Scientist: The target is an IMD domain-containing protein from Bilateria.

Target sequence: METSIDKESGALGGLFQQIITDMKNGMPLWEDLITKATKLHSSLKATILAVTAYLEAFQKIADSATNTRGKTPNRTI

Starting minibinder: SKMIKELLKLQKKLLKLYKEDLKLLRELIKKVDIAIKQRKKVRKKVGGDFKDQLKREQKTLEKFKKNLEKGEKRFEKFIKDAEADIAATEAN

Predicted complex (target, then binder):
Amino acid sequence: METSIDKESGALGGLFQQIITDMKNGMPLWEDLITKATKLHSSLKATILAVTAYLEAFQKIADSATNTRGKTPNRTI
Amino acid sequence: SKMIKELLKLQKKLLKLYKEDLKLLRELIKKVDIAIKQRKKVRKKVGGDFKDQLKREQKTLEKFKKNLEKGEKRFEKFIKDAEADIAATEAN
Repeated sequence: METSIDKESGALGGLFQQIITDMKNGMPLWEDLITKATKLHSSLKATILAVTAYLEAFQKIADSATNTRGKTPNRTI
Repeated sequence: SKMIKELLKLQKKLLKLYKEDLKLLRELIKKVDIAIKQRKKVRKKVGGDFKDQLKREQKTLEKFKKNLEKGEKRFEKFIKDAEADIAATEAN
């Protein structure tokens, strides 16, 4: 009466091992995703700095063209 | 288990990065929007080649803003999905 349980127990053991293997294979994918997300974060910060600098430089040109108000230009330092 | 704890740690780190990126995108969108409005004002006060340059710059910034807004929507979805992933992992 317990022979059928032994056979099902072996099949369940095989299934459990497959699940464990799939989780181990998935961890490198998650680690790679973190690496890419970290690089994306750094690239976004660099992009923000570059765009900010570009917009500030263009704003100086725009301010100069609209008037000669004696306001101190932004810092050149 | 040990593996589940490690996966959860990675998922939480990913969520934190997405939230920081969403904040950065929103800050950039605000800066670009201000620049667009300023170009519109200056354009009314100038002429010639400089006015034409301002029109081109405004169009470039508007396109860039639309792309940033698409990115904002993507990160909002990334965050929701990451929160769901964490909840599912914690349930195990």

Colleague: The structures and the effects on binding all come from prediction, so they are presumably fair guesses, but none is a measurement.

Scientist: The first round is p.Asp21His, in the binder's first helix. How does it compare with the starting design?

Colleague: It is expected to be a weaker binder. Asp21 hydrogen-bonds to the target's His41 and lies against Leu44. Histidine keeps Leu44 and reaches Leu40 but gives up His41. The binder's Leu24 picks up His41, while its Leu17 loses Ala37 and His41, and its Glu57 loses a hydrogen bond to Tyr54. A bulky polar ring may fit this spot poorly. The starting design remains the reference.

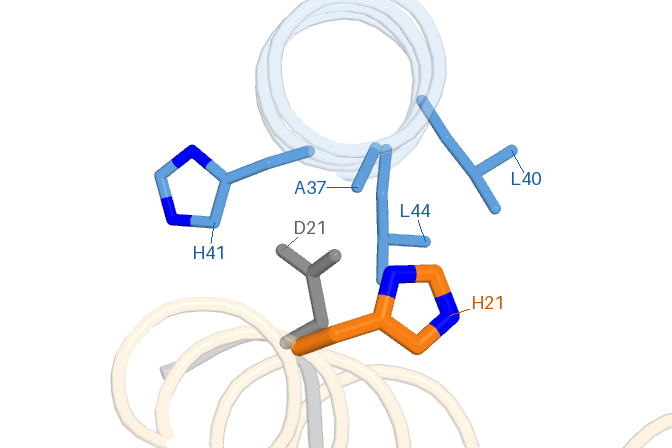
Close-up of p.Asp21His with the target's Ala37, Leu40, His41 and Leu44, showing the old side chain in gray, the new one in orange and target residues in blue. Only one of the repeated predictions is pictured each time, with dashes for its possible hydrogen bonds; the text counts only contacts that most of the models share.

Scientist: What about p.Asp21Ile at the same position?

Colleague: That gives what is expected to be a stronger binder. Isoleucine cannot make aspartate's hydrogen bond, but it nestles against the target's Ala37, Leu40 and His41. The binder's Glu20 takes over the bond to His41, Leu24 also meets His41, and Glu27 reaches Ile48, although Glu57 again loses its bond to Tyr54. I infer that this largely nonpolar patch prefers an aliphatic side chain to a charge or a polar ring. This design becomes the reference.

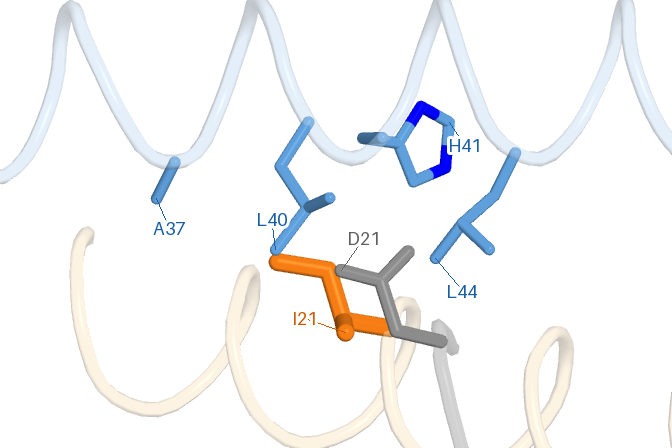
The p.Asp21Ile mutation beside the target's Ala37, Leu40, His41 and Leu44.

Scientist: Next comes p.Arg39His, farther along that helix.

Colleague: Here the binder is expected to be stronger than the reference. In the reference, Arg39 hydrogen-bonds to the target's Tyr54 and rests against Tyr54 and Phe58. Histidine does the same, so the contacts alone don't explain the gain. Possibly a compact ring, with less flexibility to lose, suits these aromatic neighbors. The reference now carries Ile21 and His39.

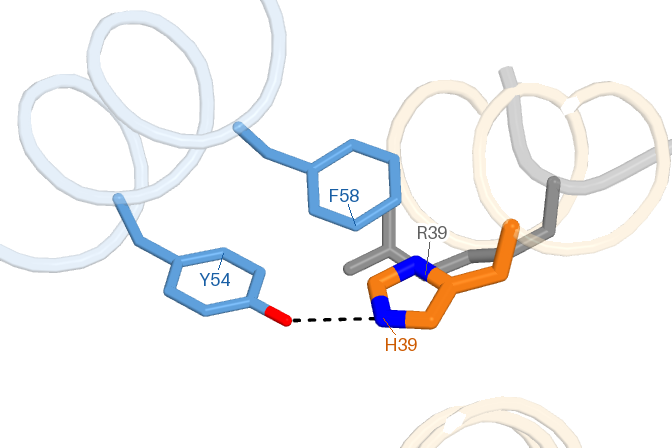
The p.Arg39His mutation with the target's Tyr54 and Phe58.

Scientist: What does p.Leu25Tyr do?

Colleague: Predicted binding is about the same. The binder's Leu25 touches the target's Leu44, and tyrosine does so without finding another partner. There seems to be room for the ring but no reward for it, and Leu25 stays.

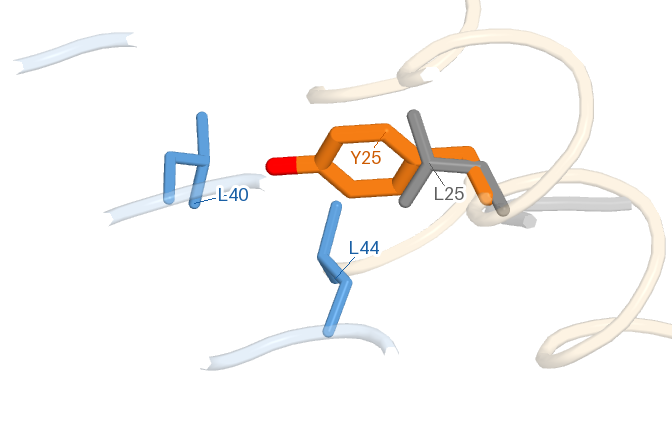
The p.Leu25Tyr mutation near the target's Leu40 and Leu44.

Scientist: And shortening a side chain, with p.Leu14Ala?

Colleague: The result is expected to bind about as well as the reference. Leu14 sits against the target's Trp30, Leu33 and Ile34. Alanine retains Trp30 and Ile34 but falls short of Leu33, and the binder's Leu7 loses the target's Met27. Those lost contacts appear dispensable here. With no gain, the reference keeps Leu14.

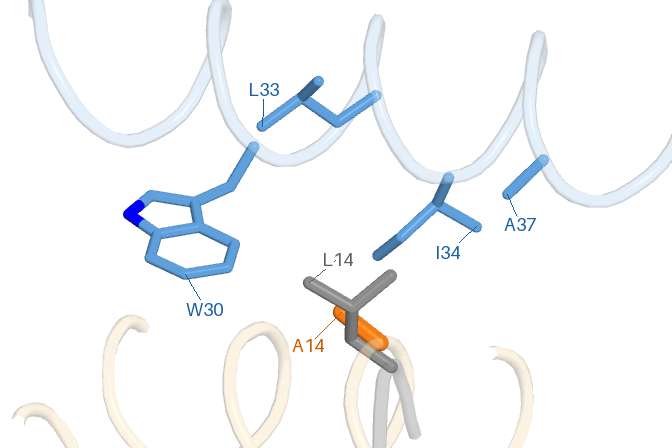
The p.Leu14Ala mutation among the target's Trp30, Leu33, Ile34 and Ala37.

Scientist: How does the binder fare with p.Gln38Trp + p.His39Tyr?

Colleague: It is expected to be a much weaker binder. Gln38 touches the target's Phe58 and hydrogen-bonds to Gln59; tryptophan spreads over Phe58, Gln59 and Ala62 without that bond. Tyr39 keeps histidine's bond to the target's Tyr54 and its contact with Phe58, but no longer nestles against Tyr54. The binder's Val42 and Leu54 also lose Phe58, and its Ile34 loses Leu55. The larger rings may crowd out their neighbors, though I can't assign the loss to either mutation alone. Neither is kept.

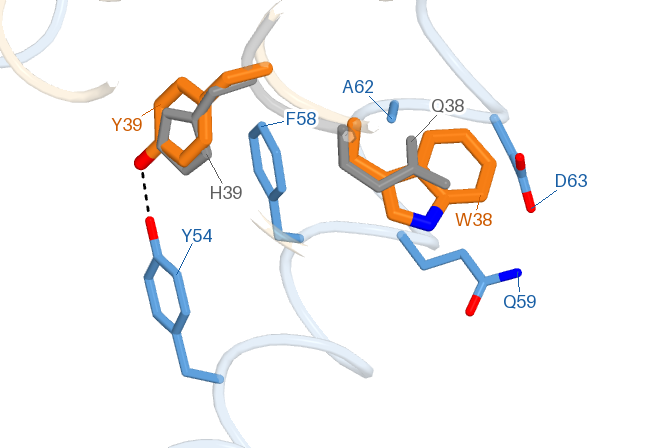
The p.Gln38Trp + p.His39Tyr mutations with the target's Tyr54, Phe58, Gln59, Ala62 and Asp63.

Scientist: Over in the binder's second helix, what happens with p.Leu54Trp?

Colleague: A weaker binder is expected. Leucine and tryptophan both contact the target's Phe58, so the added bulk brings no new partner, and the binder's Ile34 loses the target's Leu55. Accommodating the large ring may shift the first helix a little. Leu54 is retained.

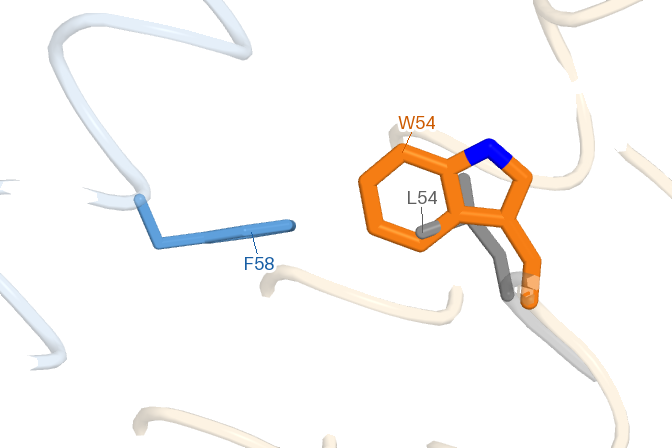
The p.Leu54Trp mutation beside the target's Phe58, with the old binder laid onto the new pose.

Scientist: Back in the first helix, the next round is p.Leu17Asp.

Colleague: That one is expected to be a far weaker binder. Leu17 covers the target's Ala37, whereas aspartate only grazes Ile34, Ala37 and Thr38. The hydrogen bond from the binder's Glu20 to the target's His41 disappears too. A short carboxylate cannot replace leucine's nonpolar surface, and it is probably costly to shield from water without a partner. The reference is unchanged.

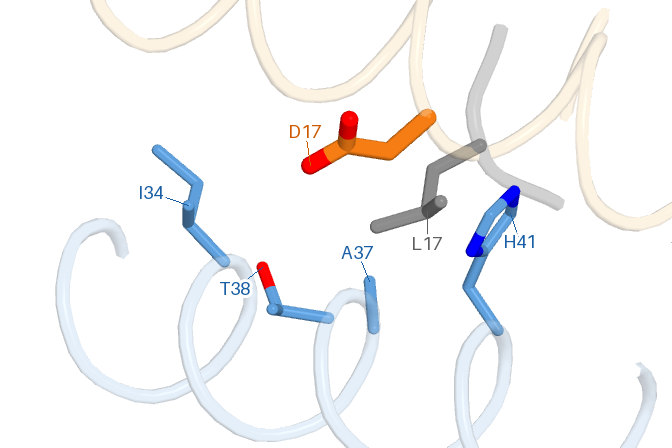
The p.Leu17Asp mutation facing the target's Ile34, Ala37, Thr38 and His41.

Scientist: What about p.Leu24Phe, which stays hydrophobic?

Colleague: This design is expected to be a weaker binder, so Leu24 stays. Both side chains meet the target's His41, Leu44, Lys45 and Ile48, and the contacts offer no clear explanation. Perhaps a flat, rigid ring fits among those residues less comfortably than branched leucine.

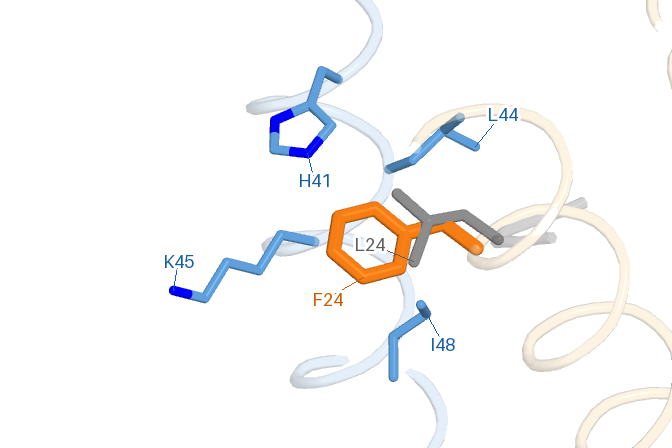
The p.Leu24Phe mutation with the target's His41, Leu44, Lys45 and Ile48.

Scientist: Returning to position 14, how does p.Leu14Tyr do?

Colleague: It is expected to make the binder weaker. Tyrosine keeps the target's Trp30 and Leu33 but loses Ile34. The binder's Gln11 also comes off Trp30, and its Leu7 off Met27. Alanine loses that Met27 contact as well without a predicted penalty, so it is an unlikely cause. The site seems to accept a smaller side chain more readily than a large ring with a polar tip. Leu14 remains.

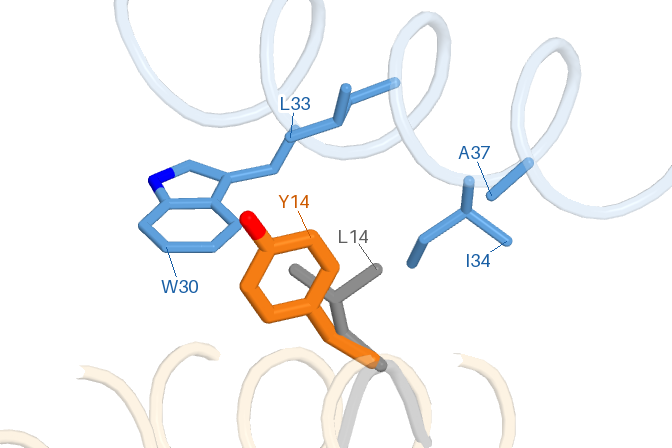
The p.Leu14Tyr mutation among the target's Trp30, Leu33, Ile34 and Ala37.

Scientist: And p.Leu28Phe?

Colleague: We should expect a much weaker binder. Leu28 fits against the target's Thr47, Ile48 and Val51. Phenylalanine keeps these and adds Leu44, but farther along, the binder's Ile34 loses Leu55 and its His39 loses the hydrogen bond to Tyr54. The ring may act as a wedge, gaining locally while disturbing the rest of the helix. The reference keeps leucine.

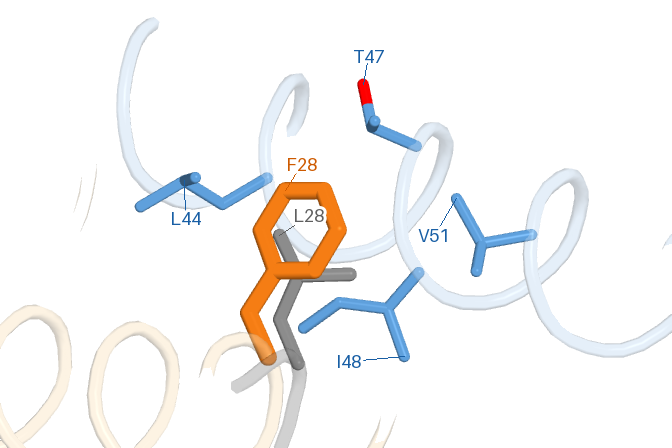
The p.Leu28Phe mutation with the target's Leu44, Thr47, Ile48 and Val51.

Scientist: Near the binder's N-terminus, what does p.Leu7Phe change?

Colleague: No real change in binding is predicted. Like leucine, phenylalanine lies against the target's Met27 and Trp30. The binder's Gln11 loses Trp30 and its Glu20 loses the bond to His41, which suggests that neither contact is essential. This end of the interface may have more space for a ring, but the mutation isn't carried forward.

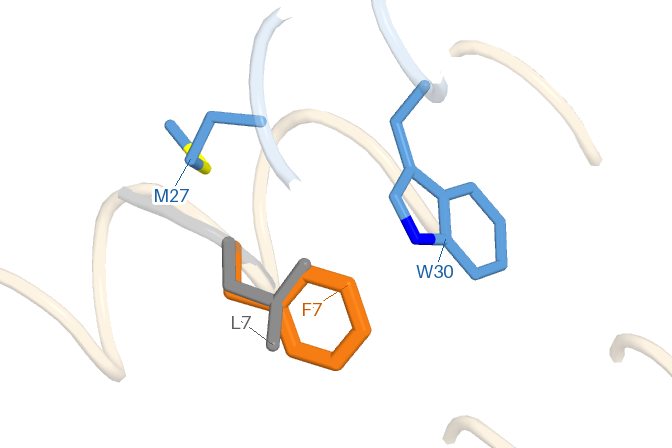
The p.Leu7Phe mutation beside the target's Met27 and Trp30.

Scientist: How about p.Glu27Trp?

Colleague: The binder is expected to be weaker with it. Glu27 touches the target's Ile48, and tryptophan reaches nothing more, so the contacts leave the drop unexplained. One possibility is that much of the ring stays exposed to water, where glutamate is more at home. Glu27 stays.

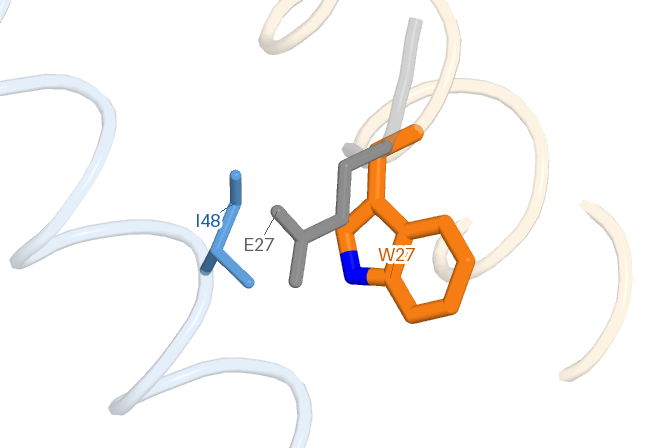
The p.Glu27Trp mutation next to the target's Ile48.

Scientist: The next round changes both helices, with p.Val42Thr + p.Phe75Thr.

Colleague: Together they are expected to give a stronger binder. Threonine resembles valine in shape, with a hydroxyl replacing a methyl, and at position 42 it keeps the target's Phe58 and Ala62. Phe75 touches the target's Leu40, while Thr75 has no lasting contact with the target. The binder's Phe50 gains Ala65, and its Leu7 loses Met27. The helices may settle a little differently, but the contacts give no clear reason for the gain, and neither mutation can take the credit alone. Both join the reference.

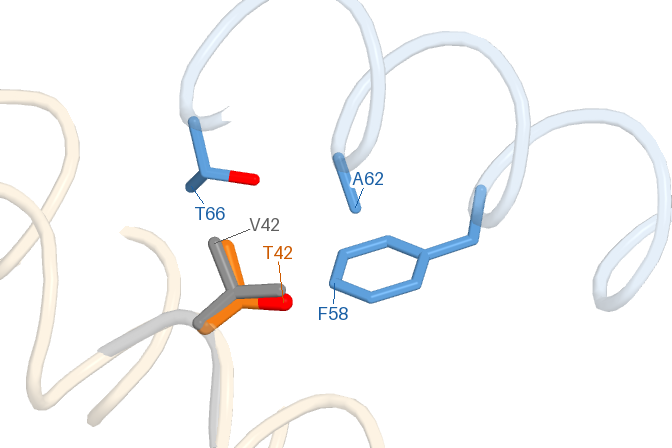
The p.Val42Thr mutation with the target's Phe58, Ala62 and Thr66, with the old binder laid onto the new pose.

Scientist: What does the charge reversal p.Asp52Lys do?

Colleague: Binding is expected to stay much the same. Neither aspartate nor lysine at this position in the binder's second helix holds a contact with the target, which probably explains why the charge matters little. Asp52 is retained.

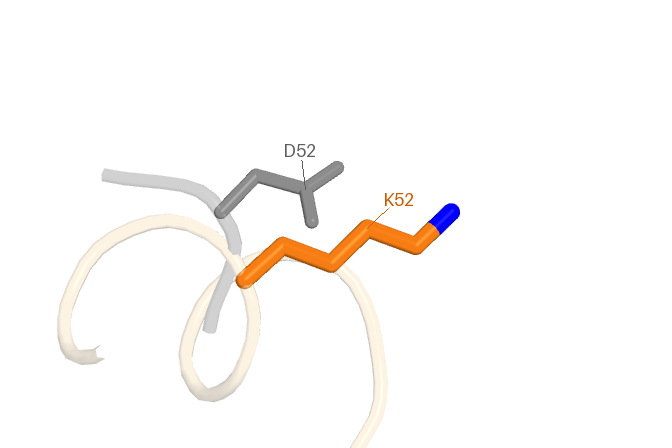
Close-up of p.Asp52Lys, with no target residue near enough to be drawn.

Scientist: And p.Leu61Phe + p.Lys77Ala, in the same helix?

Colleague: This design is expected to be neither a stronger nor a weaker binder. Leu61 only brushes the target's Tyr54, and phenylalanine makes fuller contact with it, but the binder's Ala35 loses the target's Leu55. Position 77 doesn't engage the target as either lysine or alanine. The reference stays as it is.

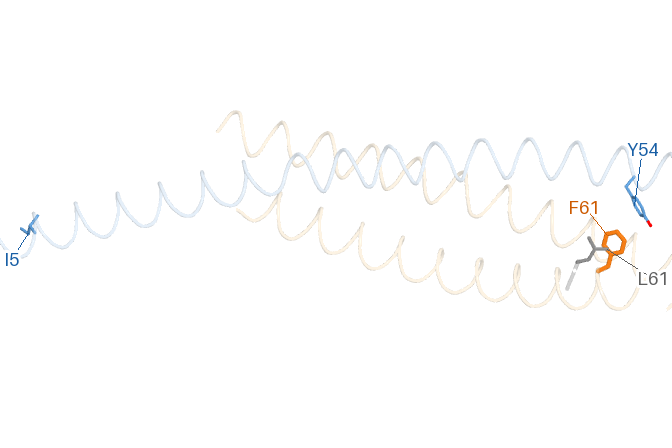
The p.Leu61Phe mutation with the target's Ile5 and Tyr54.

Scientist: What about p.Leu61Phe by itself?

Colleague: Again, predicted binding is about level with the reference. Phe61 makes the same fuller contact with the target's Tyr54, and the binder's Ala35 again loses Leu55. The gain and loss may cancel, and the comparison suggests that p.Lys77Ala contributes little. Leu61 stays.

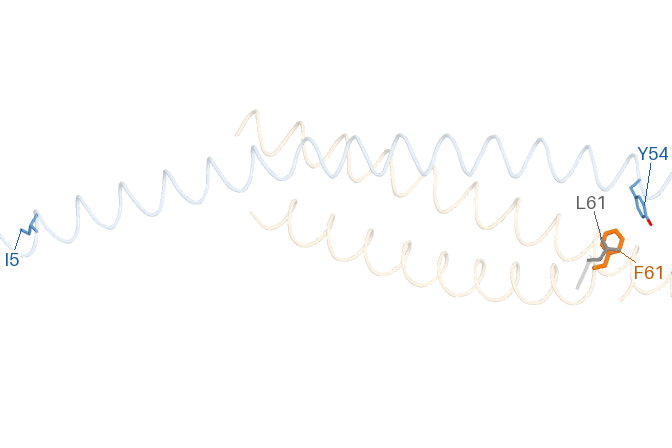
The p.Leu61Phe mutation alone, with the target's Ile5 and Tyr54.

Scientist: Which design comes out best overall?

Colleague: The one carrying p.Asp21Ile + p.Arg39His + p.Val42Thr + p.Phe75Thr. It is expected to be a much stronger binder than the starting design, and its interface is predicted with confidence.

Final sequence: SKMIKELLKLQKKLLKLYKEILKLLRELIKKVDIAIKQHKKTRKKVGGDFKDQLKREQKTLEKFKKNLEKGEKRTEKFIKDAEADIAATEAN

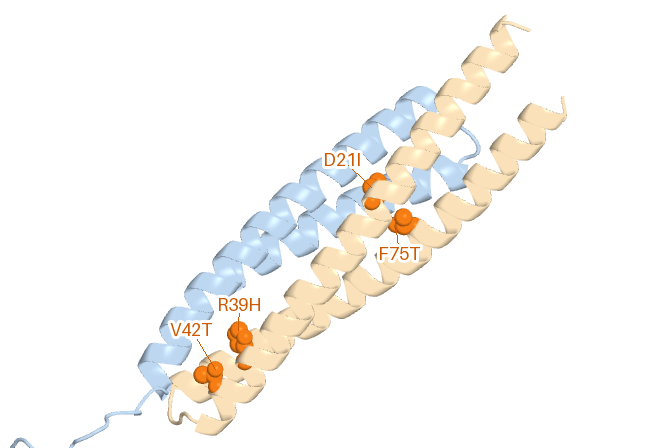
The whole final complex, with the target in pale blue, the binder in pale orange and the side chains that differ from the start as orange spheres.

Scientist: So what does this target want from a binder?

Colleague: The predictions favor a long helix laying aliphatic side chains along the target's helical face, from Trp30 to Ala65. In the middle, they favor the binder's Leu17 over Ala37, Ile21 against Ala37, Leu40, His41 and Leu44, and Leu24 and Leu28 around Ile48. Toward the target's Trp30 and Ile34, the binder's Leu7, Leu10 and Leu14 supply nonpolar cover, with some latitude for a ring at 7 or alanine at 14.

At the other end, the predictions favor a compact His39 against the target's Tyr54 and Phe58, supported by the binder's Gln38, Phe50 and Leu54. Thr42 and Thr75 are supported only as a pair. In the best model, hydrogen bonds run from the binder's Glu20, Lys31, Gln38 and His39 to the target's His41, Thr52, Gln59 and Tyr54, respectively.

The things to avoid in the binder are aspartate at 17 or 21, histidine at 21, and large aromatic rings at 14, 24, 27, 28 and 54, or at 38 and 39 together. On this surface, the predictions favor a close-fitting side chain over a bigger one, even when the bigger one touches more of the target.